Nanobody substitutions against a FeoA domain protein

A glutamine stands out among the hydrophobic strand residues of this site on a bacterial FeoA domain protein, offering an amide that can both donate and accept hydrogen bonds. The binder facing it is a nanobody. All structures and binding effects described here come from computation, not from measurement.

Target: MANNISLSTLHAGEKGTVVSISQDSRLRRRFFDLGIIPGTVIECIQQSALGDPTAYLIREAVIAIRSEDADCIQVDLV

Starting nanobody: EVQLVESGGGQVETGGSLRLSCQASGSTSSIFFMAWFRQRPGKEREFVATISIIDGGTTYGSSVKGRFTISRDNAKSTVYLQMNSLKPEDTAVYYCYAVGLFEKSWGQGTQVTVSS

In silico complex, binder last:
Amino acid sequence: MANNISLSTLHAGEKGTVVSISQDSRLRRRFFDLGIIPGTVIECIQQSALGDPTAYLIREAVIAIRSEDADCIQVDLV
Amino acid sequence: EVQLVESGGGQVETGGSLRLSCQASGSTSSIFFMAWFRQRPGKEREFVATISIIDGGTTYGSSVKGRFTISRDNAKSTVYLQMNSLKPEDTAVYYCYAVGLFEKSWGQGTQVTVSS
């Protein structure tokens, strides 16, 4: 079932397929450079106990993204 | 910039154990997580384990959960991967990996070979 939600709402072990990245994101270019584009599958690996940042598996790399930046990435829950 | 040096790889029989070490140096204050990846022959790199440098929380890939343990020694800026009950399919180059905000660093890799 498709569900367009914010990347920041994923819990550890959950996966989402990127739908869009907000035009308001200050990091839009860097997301694209890291391969975060529509169709990319992202898995939440580990949430920090202090709430930020969260580690995500993207292709063959782990990237730490703060919740305010992850809010700019919309995904369909896998 | 962060430099990562792996050690502890080698050859071991099925059912055996190895402990990998990864020492980080340089600008380590910006690292939030340390992780291990591996690349089996002819395969893509795959996630093995990660540990939060801040709180010690750990996460494991499904193929190694229960057999491998990631741990840290922050005083030495070192992360370990204890590998138990090794199988031939664990044969791979194991890479240490440091995660900062939009910053990533890879080690050179250390070979682990598990003979049947």

Numbering runs sequentially along each chain, not by an antibody scheme. Each mutant is made from, and compared with, the best design so far, called the parent.

1. The binder is changed by F33I and F102I, and predicted binding is impaired. In the parent, Phe33 in CDR1 lies against target Gln46, Pro53, Thr54, Ala55 and Ala64, while Phe102 in CDR3 meets target Leu27, Phe31 and Leu34. Isoleucine keeps the hydrophobicity but not the broad, flat ring. The mutant cannot be placed reliably on the target, and the parent stays.

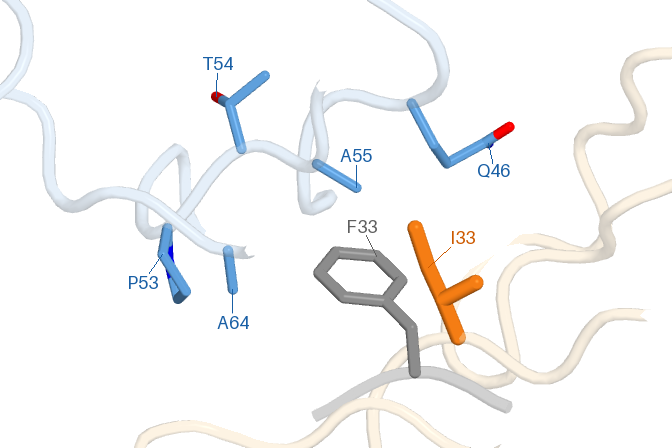
F33I beside target Gln46, Pro53, Thr54, Ala55 and Ala64, with the old side chain gray, the new one orange and target residues blue. Here and below, any dashes link polar atoms that lie close in one sampled model; the description keeps to bonds found in a majority of the models.

2. F32H with K104R is a predicted gain for binding. His32 in CDR1 rests on target Pro53, as phenylalanine did. In CDR3, Lys104 only grazed the target, whereas Arg104 settles against target Ile63, perhaps helped by its flat guanidinium group. Binder Phe102 loses its packing with target Phe31 and Leu34, yet the mutant becomes the parent.

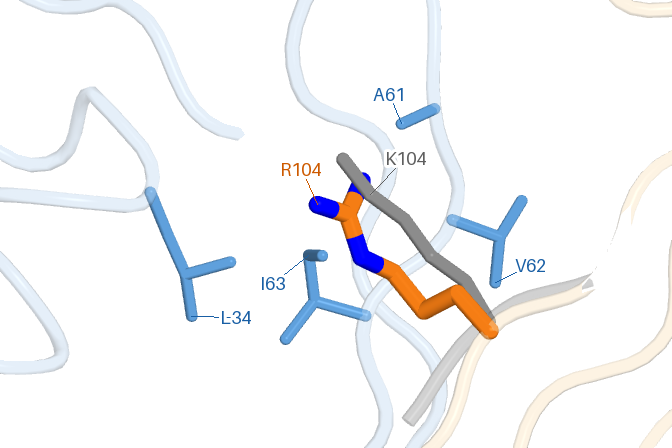
K104R beside target Leu34, Ala61, Val62 and Ile63.

3. If H32R and R104I are applied, binding is expected to fall sharply. They remove the ring lying on target Pro53 and shorten the side chain reaching target Ile63. No dependable binding mode emerges, and either substitution could be responsible. The parent stays.

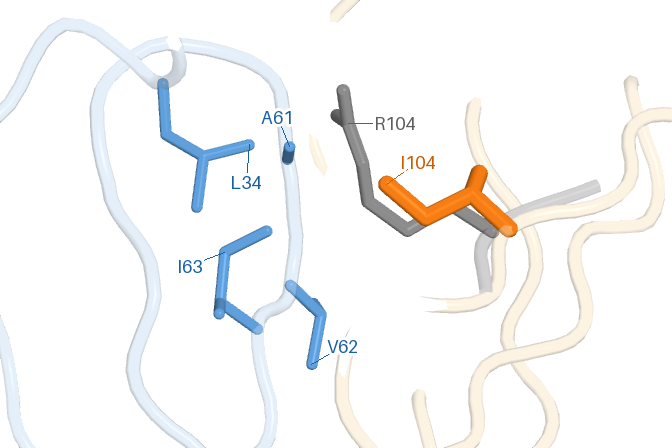
R104I beside target Leu34, Ala61, Val62 and Ile63.

4. The binder takes S52N and F102Q, and modelled binding is enhanced. Ser52 in CDR2 hardly reached target Gln46, but Asn52 forms a backbone hydrogen bond with it and also hydrogen-bonds to target Ser48. An amide plausibly suits this polar patch. Gln102, like this parent's Phe102, only brushes target Arg30, and binder Trp106 gains packing on target Ala61. Both substitutions are carried forward.

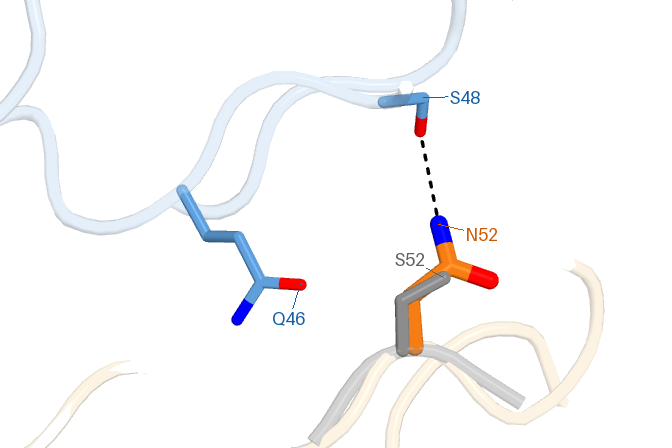
S52N beside target Gln46 and Ser48.

5. H32L with G57R is a predicted loss for binding. Leu32 still touches target Pro53. Arg57 in CDR2, replacing a glycine with little contact, packs and hydrogen-bonds at target Gln46 and bonds to the backbone of target Gln47. However, binder Phe33 loses target Pro53, and binder Thr50 stops packing on target Gln46. The new contacts may come at their neighbours' expense, and the parent stays.

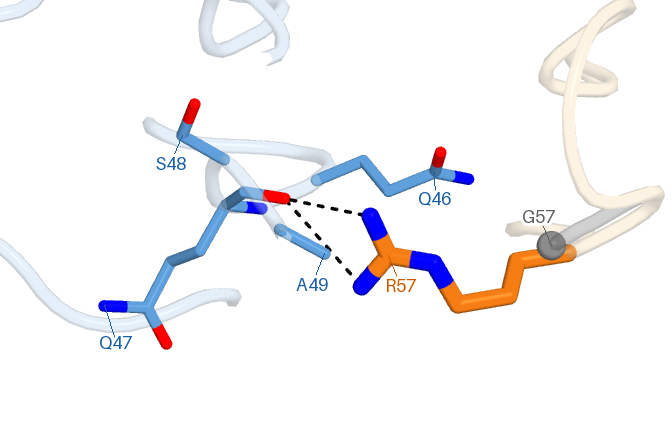
G57R beside target Gln46, Gln47, Ser48 and Ala49.

6. With Y97L and G100A in CDR3, computed binding goes up. Leu97 gives up tyrosine's hydrogen bond to the backbone of target Val62 but packs on both Ala61 and Val62, a good match for aliphatic carbon. Ala100, like glycine, scarcely touches target Ala64, though it may stiffen the loop. Binder Gln102 now makes backbone hydrogen bonds with target Arg30 and Ala64. This mutant becomes the parent.

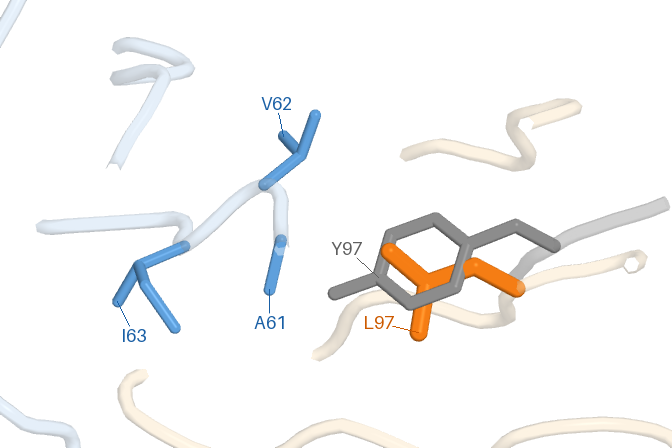
Y97L beside target Ala61, Val62 and Ile63.

7. The binder receives G57Q and R104W, and severe impairment is predicted. Gln57 engages target Gln46 and Gln47 much as arginine did. Trp104 adds target Leu34 to the Ala61 and Ile63 that Arg104 covered, while binder Glu103 loses its salt bridge to target Arg30. These contacts do not readily explain so large a drop. The parent stays.

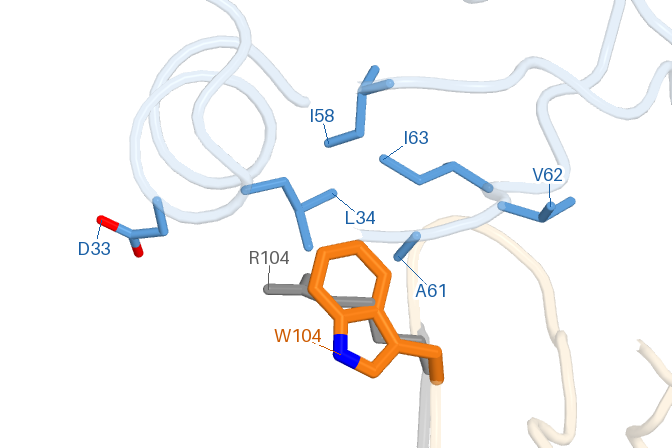
R104W beside target Asp33, Leu34, Ala61 and Ile63.

8. V99T with L101I, both in CDR3, is a loss for modelled binding. Thr99 trades valine's packing on target Val62 for a hydrogen bond to its backbone. Ile101 keeps target Pro53 and Arg66 but misses Ala64, which leucine reached. Binder Gln102 gains a bond to target Asp69, but it and Glu103 lose their bonds to target Arg30. Close hydrophobic fit seems worth more here than new polar bonds, and the parent stays.

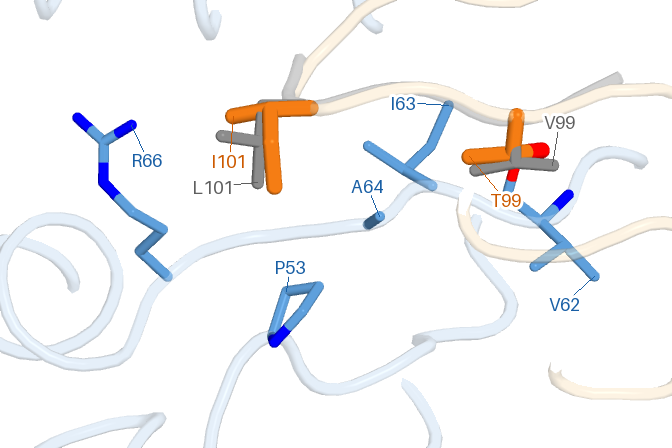
V99T and L101I beside target Pro53, Val62, Ile63, Ala64 and Arg66.

9. If T58Y and L101K are applied, predicted binding drops steeply. Position 58 in CDR2 barely reaches target Gln46 with either side chain. Leu101 packed on target Pro53, Ala64 and Arg66, whereas Lys101 finds no lasting contact, possibly because its positive charge is unwelcome beside that arginine. Binder Gln102 also loses its backbone pairing with target Ala64. The parent stays.

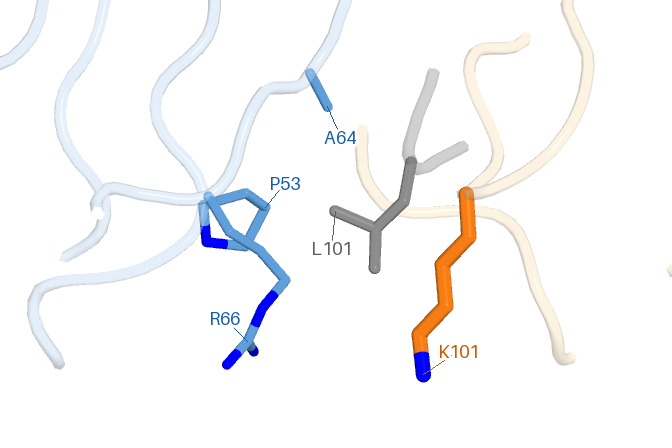
L101K beside target Pro53, Ala64 and Arg66.

10. The binder is changed by L97Y and R104K, restoring two starting residues, and computed binding is heavily impaired. Tyr97 regains its bond to the backbone of target Val62. Lys104 keeps target Ile63 but loses Ala61, as does binder Trp106. Thinner coverage of this hydrophobic strand may be the cost, although neither substitution is tested alone. The parent stays.

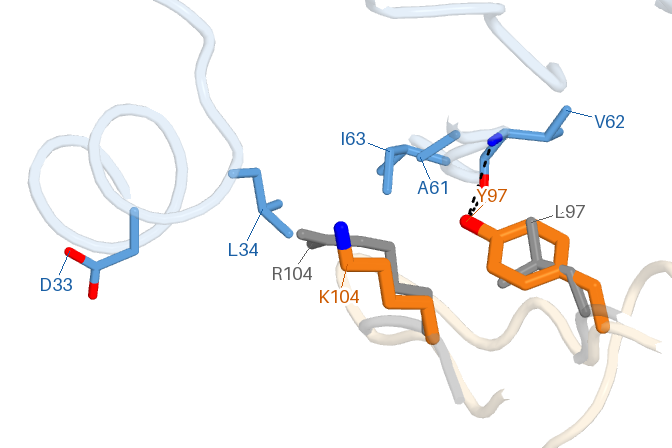
L97Y and R104K beside target Leu34, Ala61, Val62 and Ile63.

11. F33V with T50V is a large predicted loss for binding. Val50 in CDR2 packs on target Ile45, which threonine only skimmed. But where Phe33 spanned target Gln46, Thr54, Ala55 and Ala64, Val33 makes only glancing contact, probably being too small for the space. Binder Asn52 also loses its bond to target Ser48. The parent stays.

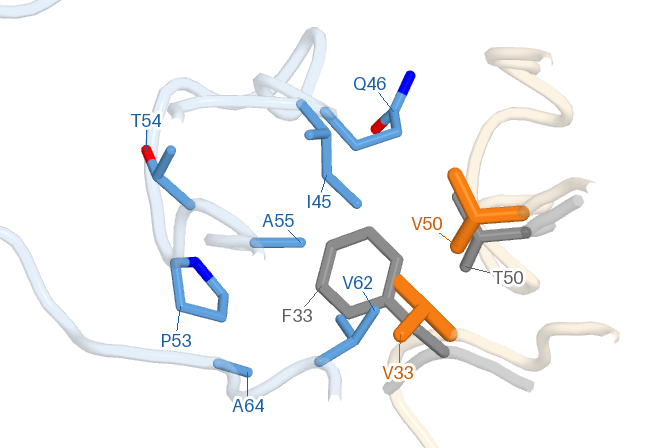
F33V and T50V beside target Ile45, Gln46, Thr54, Ala55 and Ala64.

12. When I54E and R104Y are applied, binding is expected to rise. Position 54 in CDR2 has no persistent target contact before or after, so glutamate may simply suit an exposed spot. Tyr104 extends arginine's packing on target Ala61 and Ile63 to Leu34, and binder Phe33 recovers target Pro53. Trp104 reached the same residues and likewise lost the salt bridge from binder Glu103, so the opposite outcomes may reflect ring size or the accompanying substitutions. This mutant becomes the parent.

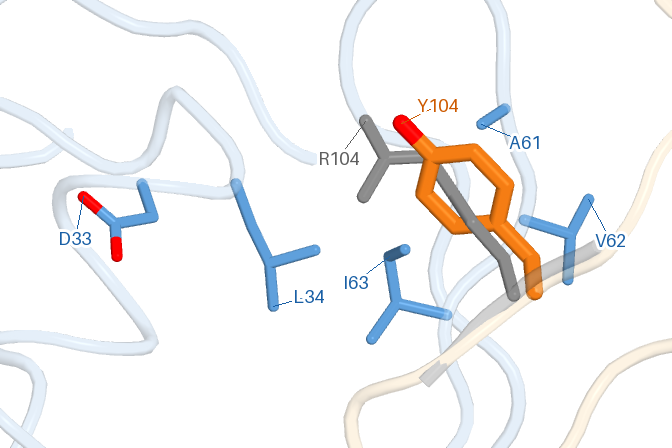
R104Y beside target Asp33, Leu34, Ala61 and Ile63.

13. The binder takes F33S and T50A, and modelled binding suffers badly. Serine removes the ring at the centre of the interface. Alanine removes a threonine that, in this parent, packs on target Ile45 and hydrogen-bonds to target Gln46. The mutant has no trustworthy placement, as might follow from hollowing out adjoining contacts. The parent stays.

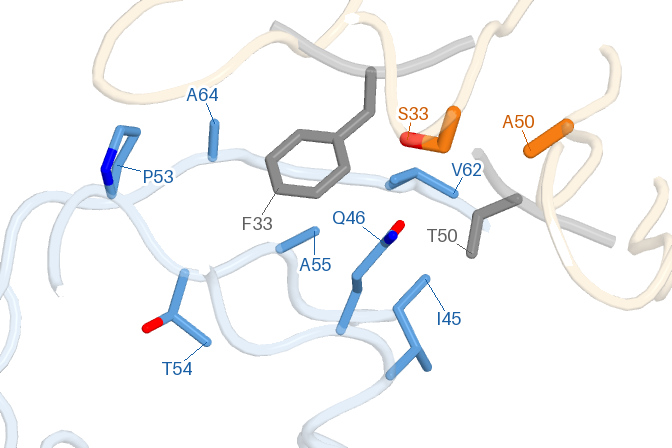
F33S and T50A beside target Ile45, Gln46, Pro53, Ala55 and Ala64.

14. D55G with V99W is a major loss for predicted binding. Asp55 in CDR2 packed on target Ala49 and bonded to its backbone, and glycine has no side chain to do either. Val99 fitted against target Val62, Ile63 and Ala64, where tryptophan is probably too bulky. The mutant's position is too uncertain to confirm this, and the parent stays.

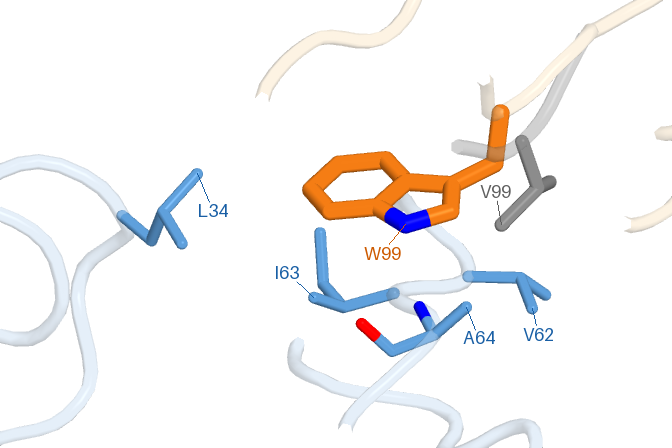
V99W, with the mutant laid onto the parent's pose, beside target Leu34, Val62, Ile63 and Ala64.

15. If F33Y and A100R are applied, computed binding stays about flat. Tyr33 keeps phenylalanine's packing and adds hydrogen bonds to the backbone of target Gln46 and Pro53. Arg100, like alanine, hardly touches target Ala64. Binder Asn52 loses its bond to target Ser48, which may offset the additions. The parent stays.

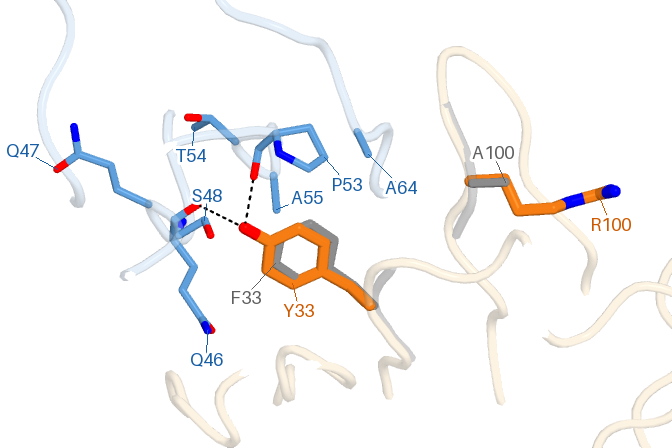
F33Y and A100R beside target Gln46, Ser48, Pro53 and Ala64.

16. The binder receives D55H and L101S, and strong impairment is predicted. Histidine replaces the carboxylate at the backbone of target Ala49, and serine is probably too short and polar to cover target Pro53, Ala64 and Arg66 as leucine did. No convincing complex is found, and the parent stays.

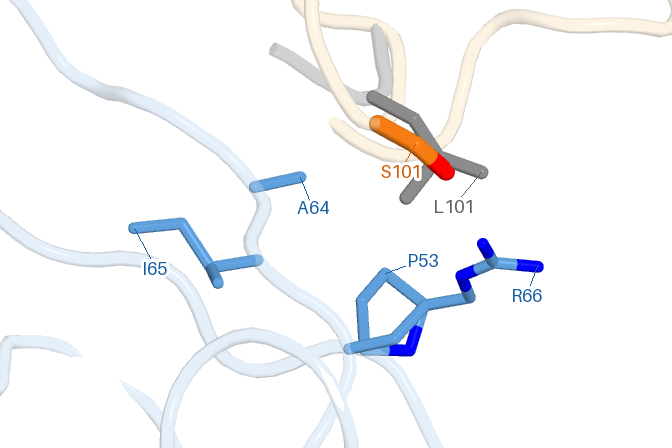
L101S beside target Pro53, Ala64, Ile65 and Arg66.

The best design overall is mutant 12, which differs from the start by F32H, S52N, I54E, Y97L, G100A, F102Q and K104Y. It is predicted to bind far better, with a confidently modelled interface.

Final nanobody: EVQLVESGGGQVETGGSLRLSCQASGSTSSIHFMAWFRQRPGKEREFVATINIEDGGTTYGSSVKGRFTISRDNAKSTVYLQMNSLKPEDTAVYYCLAVALQEYSWGQGTQVTVSS

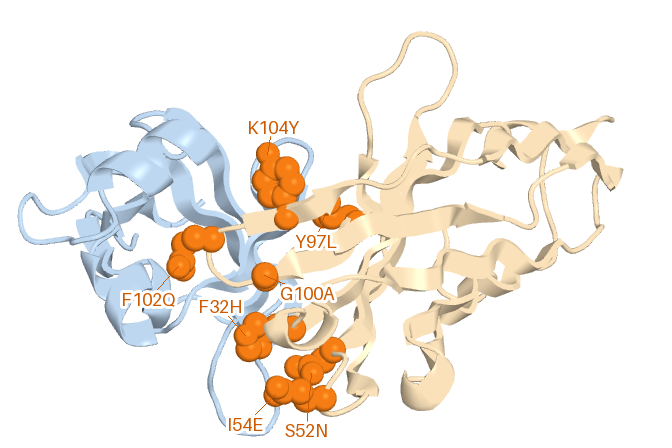
The final complex, with the target pale blue, the binder pale orange and side chains that differ from the start as orange spheres.

For this target, the predictions favor an aromatic ring at binder position 33, either phenylalanine or tyrosine, spanning target Gln46 to Ala64. Along the hydrophobic strand from target Ala61 to Ala64, they favor binder Leu97, Val99 and Leu101, with Tyr104 reaching across to target Leu34. Framework Phe37 and Phe47, never varied, cover target Leu57 and Val62. The polar contacts come from binder Thr50 and Thr59 at target Gln46, Asn52 at target Ser48, Asp55 at target Ala49, and the backbone bonds of Gln102 with target Arg30 and Ala64.

The predictions argue against small or aliphatic residues at binder position 33, long side chains in place of Gly57, polar or bulky replacements for Val99, and charged or small polar ones for Leu101. Because the substitutions come in pairs, each single-position preference is an inference. Across them, preserving close packing appears to matter more than adding hydrogen bonds.